# Reading a minibinder's interface with the thioesterase PaaI

The target is bacterial hydroxyphenylacetyl-CoA thioesterase PaaI: MFDRDTASKALGIELLDAGNGEATLRMRVTGDMLNGHAMTHGGYVFMLADTAFACACNSHGPVTVAAGADISFVRPTKAGDVLMAYAKERVTRGRSGLYDVTVTCEGDVVAEFRGRSRTIGERAS

The starting design is a 66-residue minibinder: RPPYIMDAADFEKFVRIVRARYPFPGIKLDISLSSEVAEDEEGPYTIYTVRVEIVNFDEIYERLNQ

Here is the predicted structure of the unmutated complex.
Amino acid sequence: MFDRDTASKALGIELLDAGNGEATLRMRVTGDMLNGHAMTHGGYVFMLADTAFACACNSHGPVTVAAGADISFVRPTKAGDVLMAYAKERVTRGRSGLYDVTVTCEGDVVAEFRGRSRTIGERAS
Amino acid sequence: RPPYIMDAADFEKFVRIVRARYPFPGIKLDISLSSEVAEDEEGPYTIYTVRVEIVNFDEIYERLNQ
């Protein structure tokens, strides 16, 4: 799953661990990611959180996709900051799942993300 | 420390990034921005929330399973 995510890898998103409905990812904010206020564009924070969500929900094996999500932004970040994303499964029922992702910088919460997943198939073999 | 702000240009770029991530033909995305005021020991601040919905998920899901 993550190995084929060229867009996330181009942003420098790194998968540190995934399994059992959880995932931990990291991304350094670059100057190319900043808006006119020298803050990280929310879209890149979303990409990190959404990638963490995808890794967590696919960690069980079956092919699982997003049905929707929301993200709340609470602190700015800037170039040179290292963002951590911690995805955790909250509930699974049938083919549906609910996952939270917390994005932090130096331990402070930057954003909170909640994703709704749907399992749509089985991984080959 | 400066407060977090998502202005119109930031939201427009957010939308472009999300649409690029979900490039499936026929996909219908509902992307909306909201905000609310909160408070901590340093005073009031604004929380910006973006909601992304795949409005026609069931239709797209059928295509992905074929």
């Amino acid at each position: 799953m993550f190995d084929r995510d060229t867009a996330s890898k181009a942003l420098g998103i790194e998968l540190l661990d995934a399994g059992n409905g959880e995932a931990t990812l990291r991304m350094r904010v670059t100057g190319d990611m900043l808006n006119g206020h020298a803050m990280t564009h929310g879209g890149y924070v979303f990409m990190l959180a959404d990638t963490a969500f995808a890794c967590a929900c696919n960690s069980h094996g079956p092919v699982t996709v997003a049905a929707g999500a929301d993200i709340s932004f609470v602190r700015p970040t800037k170039a040179g900051d290292v963002l951590m994303a911690y995805a955790k499964e909250r509930v699974t029922r049938g083919r549906s799942g609910l996952y939270d992702v917390t994005v932090t910088c130096e331990g402070d919460v930057v954003a909170e993300f909640r994703g709704r997943s749907r399992t749509i198939g089985e991984r080959a073999s | 420390r400066p407060p977090y702000i998502m202005d119109a240009a930031d939201f427009e770029k957010f939308v472009r990034i999300v649409r690029a991530r979900y490039p499936f033909p026929g996909i219908k995305l509902d992307i909306s921005l909201s905000s609310e005021v909160a408070e901590d020991e340093e005073g009031p601040y604004t929380i910006y929330t973006v909601r992304v919905e795949i409005v026609n998920f069931d239709e797209i899901y059928e295509r992905l399973n074929q």

The binder's second strand pairs with the target's backbone from Ala67 to Phe73. Its first helix lies against the target helix bearing Phe46 and Met47, its second helix reaches target Arg118 and Ile120, and its opening loop rests on target Phe73 and Pro76.

Every structure and outcome here is computed, with nothing measured in a laboratory. Each design makes substitutions in the best binder so far, the working design, and is compared with it.

## 1. What do tyrosine 4 to phenylalanine and serine 32 to threonine do?

They are predicted to be neutral, so the starting design stays. Without its hydroxyl, the loop's ring still lies against target Phe73, Arg75 and Pro76. Position 32 has no lasting contact either way.

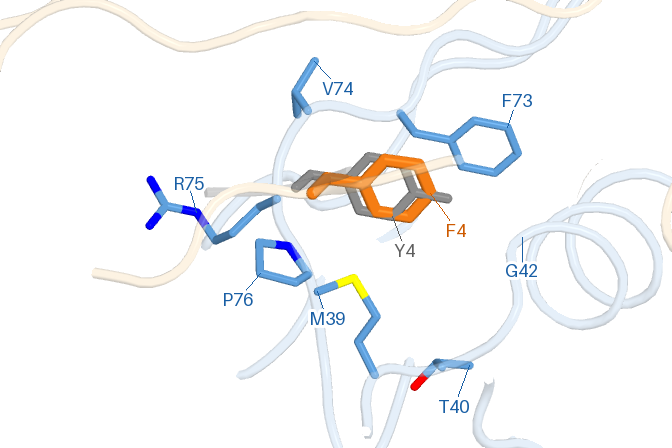
Tyrosine 4 to phenylalanine near target Phe73, Arg75 and Pro76, with the old side chain gray, the new orange and the target blue. The close-ups each come from a single predicted structure, whose polar contacts are dashed; the text follows the consensus of the predictions, so the two can differ.

## 2. How about glutamate 53 to glutamine and leucine 64 to phenylalanine?

Predicted binding is about the same, and neither is kept. The strand loses its salt bridge to target Arg116, while Phe64 reaches target Ile120. The bridge may be dispensable, or the new contact may compensate.

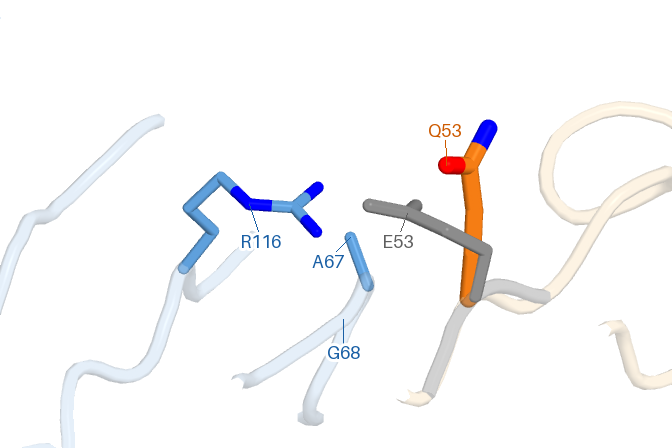
Glutamate 53 to glutamine beside target Ala67, Gly68 and Arg116.

## 3. What follows from isoleucine 17 to tyrosine, valine 52 to alanine and glutamate 53 to leucine?

The result is a large predicted loss. Tyr17 hydrogen-bonds to target Tyr44 but leaves target Met47, and Ala52 falls short of target Phe46. The salt bridge also goes, but design 2 tolerated that, so lost hydrophobic packing is the likelier cause.

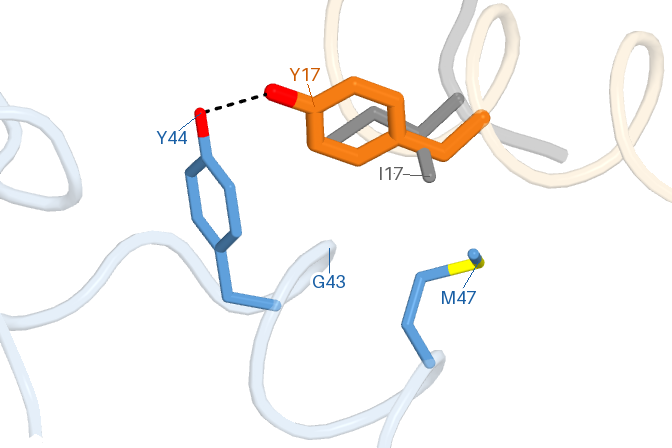
Isoleucine 17 to tyrosine beside target Gly43, Tyr44 and Met47.

## 4. Do isoleucine 47 to phenylalanine and glutamate 53 to tryptophan change anything?

This design comes out behind in the prediction. Phe47 trades target Val74 for Ser72, and Trp53 lies across target Ala67, Gly68 and Arg116 in place of the salt bridge. Either ring may be an awkward fit along the paired strands.

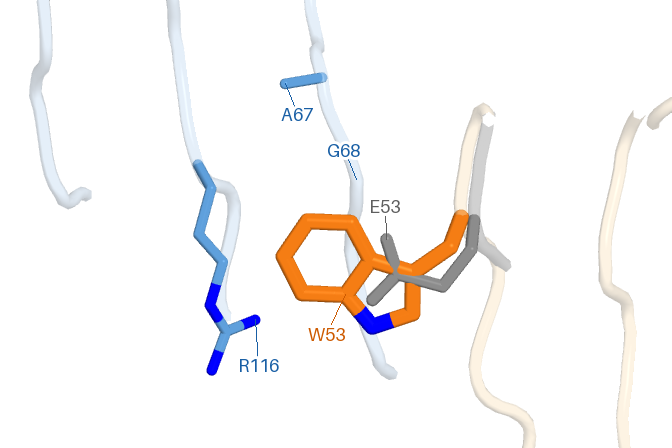
Glutamate 53 to tryptophan beside target Ala67, Gly68 and Arg116.

## 5. What about tyrosine 4 to aspartate and threonine 49 to leucine?

They are predicted to impair binding. Asp4 gives up the ring's contacts with target Phe73, Arg75 and Pro76. Leu49 touches target Asp70 and Ser72 but cannot keep threonine's hydrogen bond to the serine. Either loss could matter.

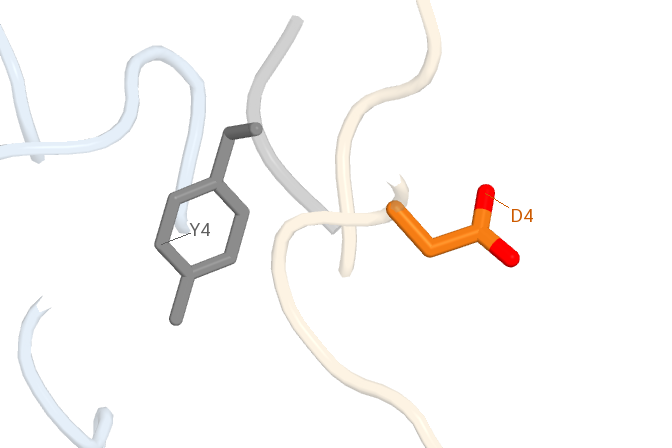
Tyrosine 4 to aspartate, with the old binder overlaid on the new pose and no target residue near enough to draw.

## 6. Where do tyrosine 4 to phenylalanine, isoleucine 5 to valine and phenylalanine 57 to isoleucine lead?

The predicted effect is neutral, and the working design stands. Phe4 preserves the ring contacts, and position 5 only grazes the target. Ile57 loses target Arg118 but still covers target Val65 and Ala67, which may be enough.

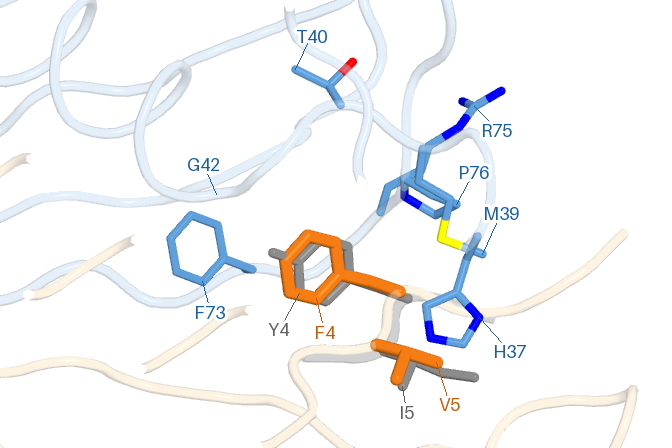
Tyrosine 4 to phenylalanine and isoleucine 5 to valine near target Met39, Phe73 and Pro76.

## 7. How do tyrosine 22 to histidine, valine 52 to methionine and tyrosine 61 to tryptophan fare?

They come out level in the prediction and are set aside. Flexible, hydrophobic Met52 keeps valine's contact with target Phe46, Trp61 still meets target Ile120, and His22 gives up only glancing contacts.

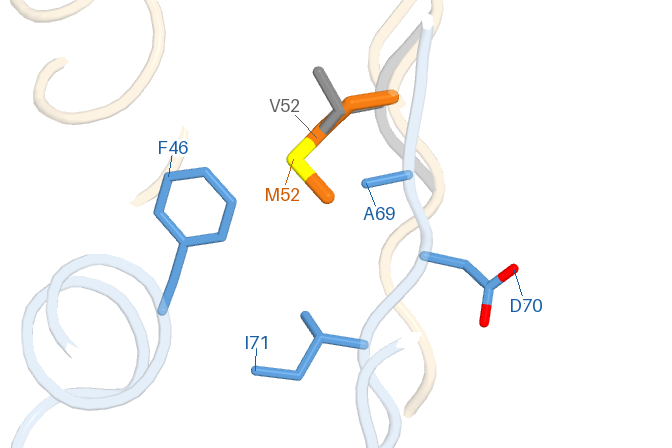
Valine 52 to methionine beside target Phe46, Ala69, Asp70 and Ile71.

## 8. What comes of tyrosine 4 to phenylalanine, phenylalanine 24 to tyrosine and asparagine 65 to glutamine?

They are predicted to be beneficial, and this becomes the working design. The longer Gln65 stays on target Ile120 and adds a hydrogen bond to target Arg95, while Tyr24 brushes target Val65. Binder Asp58 loses its salt bridge to target Arg118. Phe4 appeared in neutral designs earlier, which points tentatively to the other two substitutions.

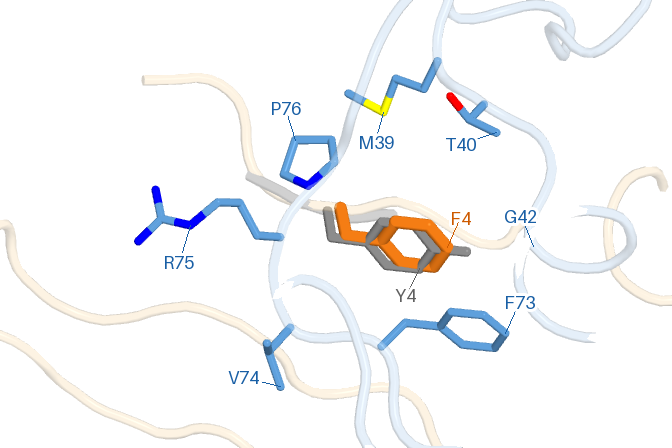
Tyrosine 4 to phenylalanine near target Phe73, Arg75 and Pro76.

## 9. What do proline 3 to glutamate and tyrosine 61 to alanine do?

Predicted binding is stronger, and both carry forward. Position 3 stays peripheral, while Ala61 surrenders tyrosine's hydrogen bonds and packing around target Arg95 and Arg118 to Ile120. Binder Gln65 loses target Arg95 too. However, binder Ile54 regains its backbone bond to target Ala67, and the Asp58 salt bridge returns. Removing bulk may let the binder settle, though neither substitution is tested alone.

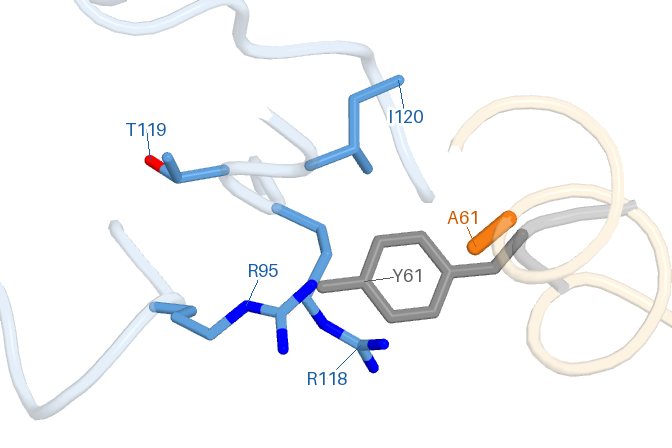
Tyrosine 61 to alanine near target Arg95, Arg118, Thr119 and Ile120.

## 10. How about methionine 6 to tryptophan, lysine 13 to threonine and glutamine 65 to valine?

Predicted binding is far weaker. Trp6 and Val65 keep their respective partners, target Phe73 and Ile120. The shorter Thr13 loses target Tyr44 entirely, and binder Asp10 leaves target His41, suggesting that the first helix sits less well.

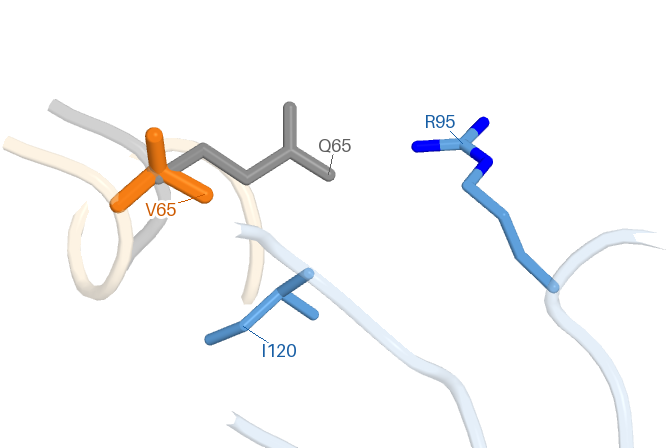
Glutamine 65 to valine near target Arg95 and Ile120.

## 11. What happens with aspartate 7 to phenylalanine, phenylalanine 14 to isoleucine and arginine 21 to tyrosine?

Together they are predicted to be strongly deleterious. Phe7 cannot hydrogen-bond to target His37, and Ile14 loses target Phe46. Tyr21 offers hydrogen bonds but no positive charge to replace arginine's salt bridges with target Asp5 and Asp50. The blame cannot be divided.

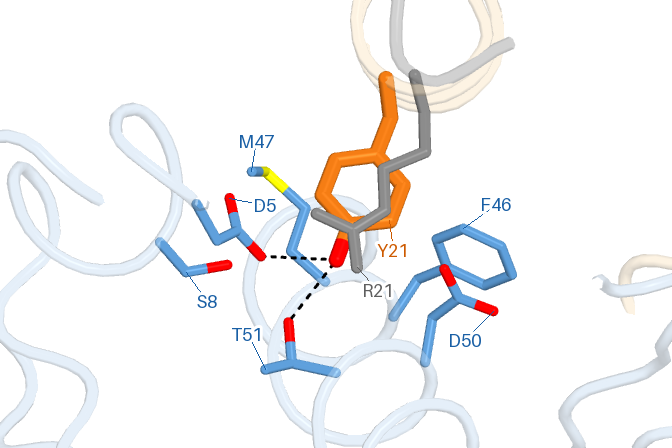
Arginine 21 to tyrosine among target Asp5, Ser8, Met47, Asp50 and Thr51.

## 12. Where do phenylalanine 4 to methionine, isoleucine 17 to phenylalanine and valine 52 to lysine lead?

The design falls far behind in the prediction. Met4 retains target Phe73 and Pro76. Phe17 reaches target Tyr44, perhaps displacing binder Lys13, which loses it. Lys52 brings charge to a hydrophobic site and, like alanine earlier, misses target Phe46.

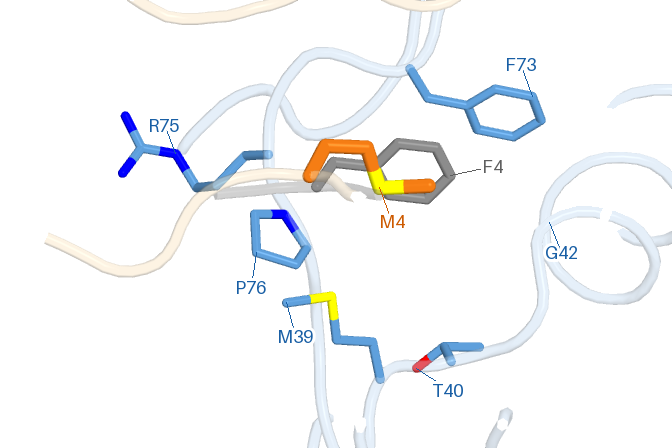
Phenylalanine 4 to methionine near target Gly42, Phe73 and Pro76.

## 13. What about glutamate 3 to proline and isoleucine 17 to threonine?

These bring a predicted loss. The restored proline remains marginal to the interface. Thr17 still touches target Gly43 and Met47, but a smaller, polar side chain probably suits that nonpolar surface less well. Undoing part of design 9 could also contribute.

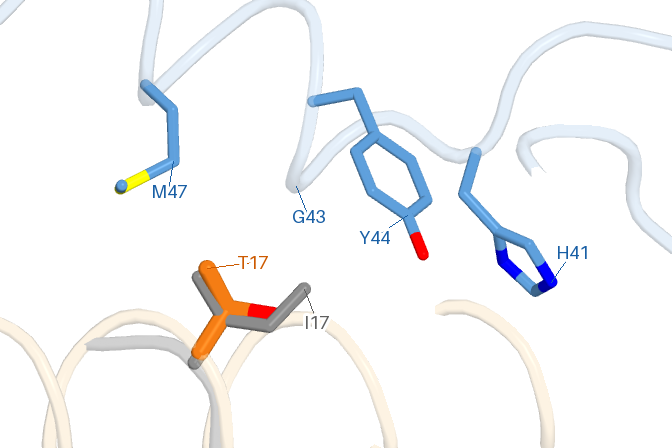
Isoleucine 17 to threonine beside target His41, Gly43, Tyr44 and Met47.

## 14. Do glutamate 3 to phenylalanine, aspartate 7 to asparagine and lysine 13 to histidine matter?

They are predicted to be neutral and are not retained. Phe3 only skims the target, and Asn7 drops the hydrogen bond to target His37. His13 loses its hydrogen bond to target Tyr44 but, unlike threonine, still rests against it, so reach may matter more than charge. Binder Asp10 leaves target His41 here too, making that a weak explanation for design 10.

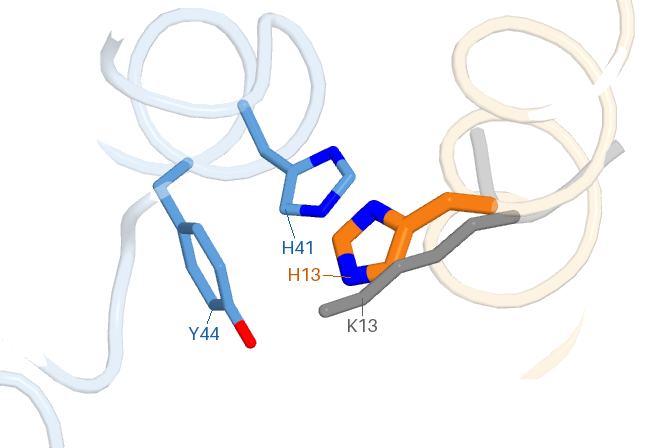
Lysine 13 to histidine beside target His41 and Tyr44.

## 15. How do phenylalanine 14 to isoleucine and isoleucine 47 to glutamate fare?

They are predicted to impair binding sharply. Ile14 loses target Gly43 and Phe46, Glu47 abandons target Val74, and binder Ile54 loses its backbone bond. Both designs containing Ile14 suffer large predicted losses, suggesting that this site needs the ring, although neither isolates it.

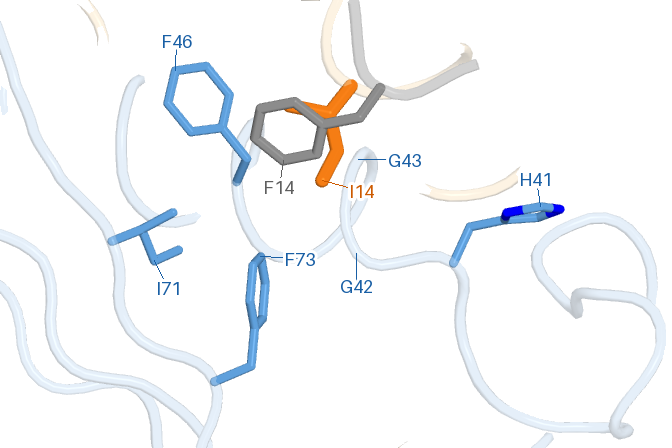
Phenylalanine 14 to isoleucine among target Gly42, Gly43, Phe46, Ile71 and Phe73.

## 16. What follows from isoleucine 5 to threonine and aspartate 10 to tyrosine?

Predicted binding is weaker. Thr5 leaves target His37, and Tyr10 exchanges a hydrogen bond to target Asn35 for one to the backbone of target Gly42. Binder Asp7 and Lys13 also lose hydrogen bonds, so the larger ring may disturb its neighbors.

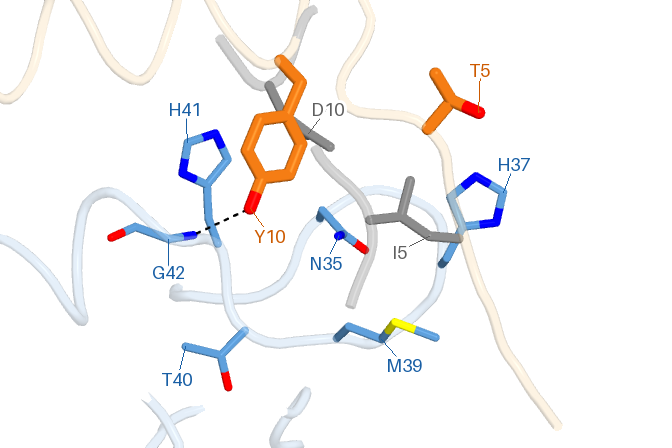
Aspartate 10 to tyrosine and isoleucine 5 to threonine near target Asn35, His37, His41 and Gly42.

## 17. What do threonine 49 to valine and leucine 64 to valine do?

The pair is predicted to be deleterious. Val64 still touches target Ile120. Val49 has threonine's shape but no hydroxyl to bond with target Ser72, and binder Ile47 slips off target Val74. As in design 5, the missing hydrogen bond is a plausible cause.

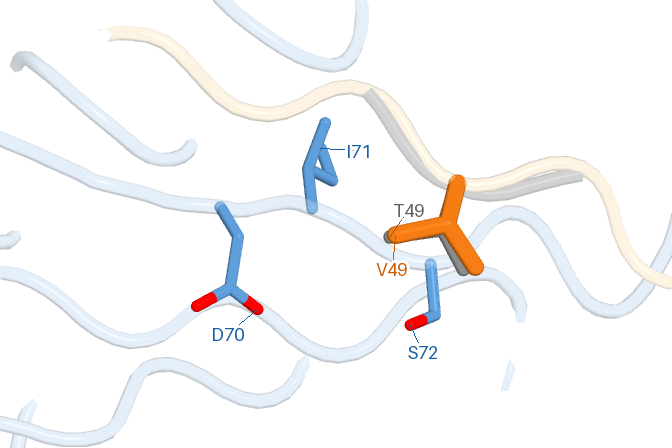
Threonine 49 to valine beside target Asp70, Ile71 and Ser72.

## What this target wants from a binder

The best is design 9, which comes out ahead of the start with a confidently predicted interface: RPEFIMDAADFEKFVRIVRARYPYPGIKLDISLSSEVAEDEEGPYTIYTVRVEIVNFDEIAERLQQ

It carries proline 3 to glutamate, tyrosine 4 to phenylalanine, phenylalanine 24 to tyrosine, tyrosine 61 to alanine and asparagine 65 to glutamine.

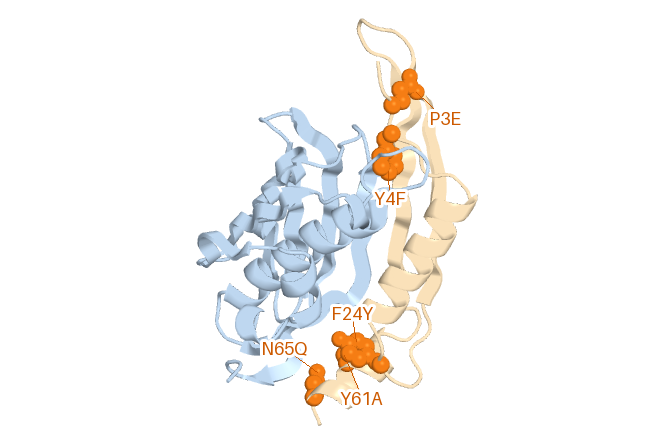
The final complex, with the target pale blue, the binder pale orange and side chains that differ from the start as orange spheres.

Because substitutions came in groups, each preference is an inference. The predictions favor backbone pairing along target Ala67 to Phe73, supported by hydrophobic packing: binder Phe14 and valine or methionine at 52 against target Phe46, Ile17 against target Met47, and Ile47 against target Val74.

Around this core, they favor a binder ring at 4 on target Phe73 and Pro76, Asp10 by target Asn35, and a side chain at 13 that reaches target Tyr44. They also favor binder Arg21 between target Asp5 and Asp50, and Thr49's hydroxyl at target Ser72. Binder position 61 can be small, and the salt bridge from 53 appears negotiable.

The predictions argue against shrinking binder position 14, putting rings or threonine at 17, placing alanine or lysine at 52, introducing acids at 4 or 47, and removing the hydroxyl at 49.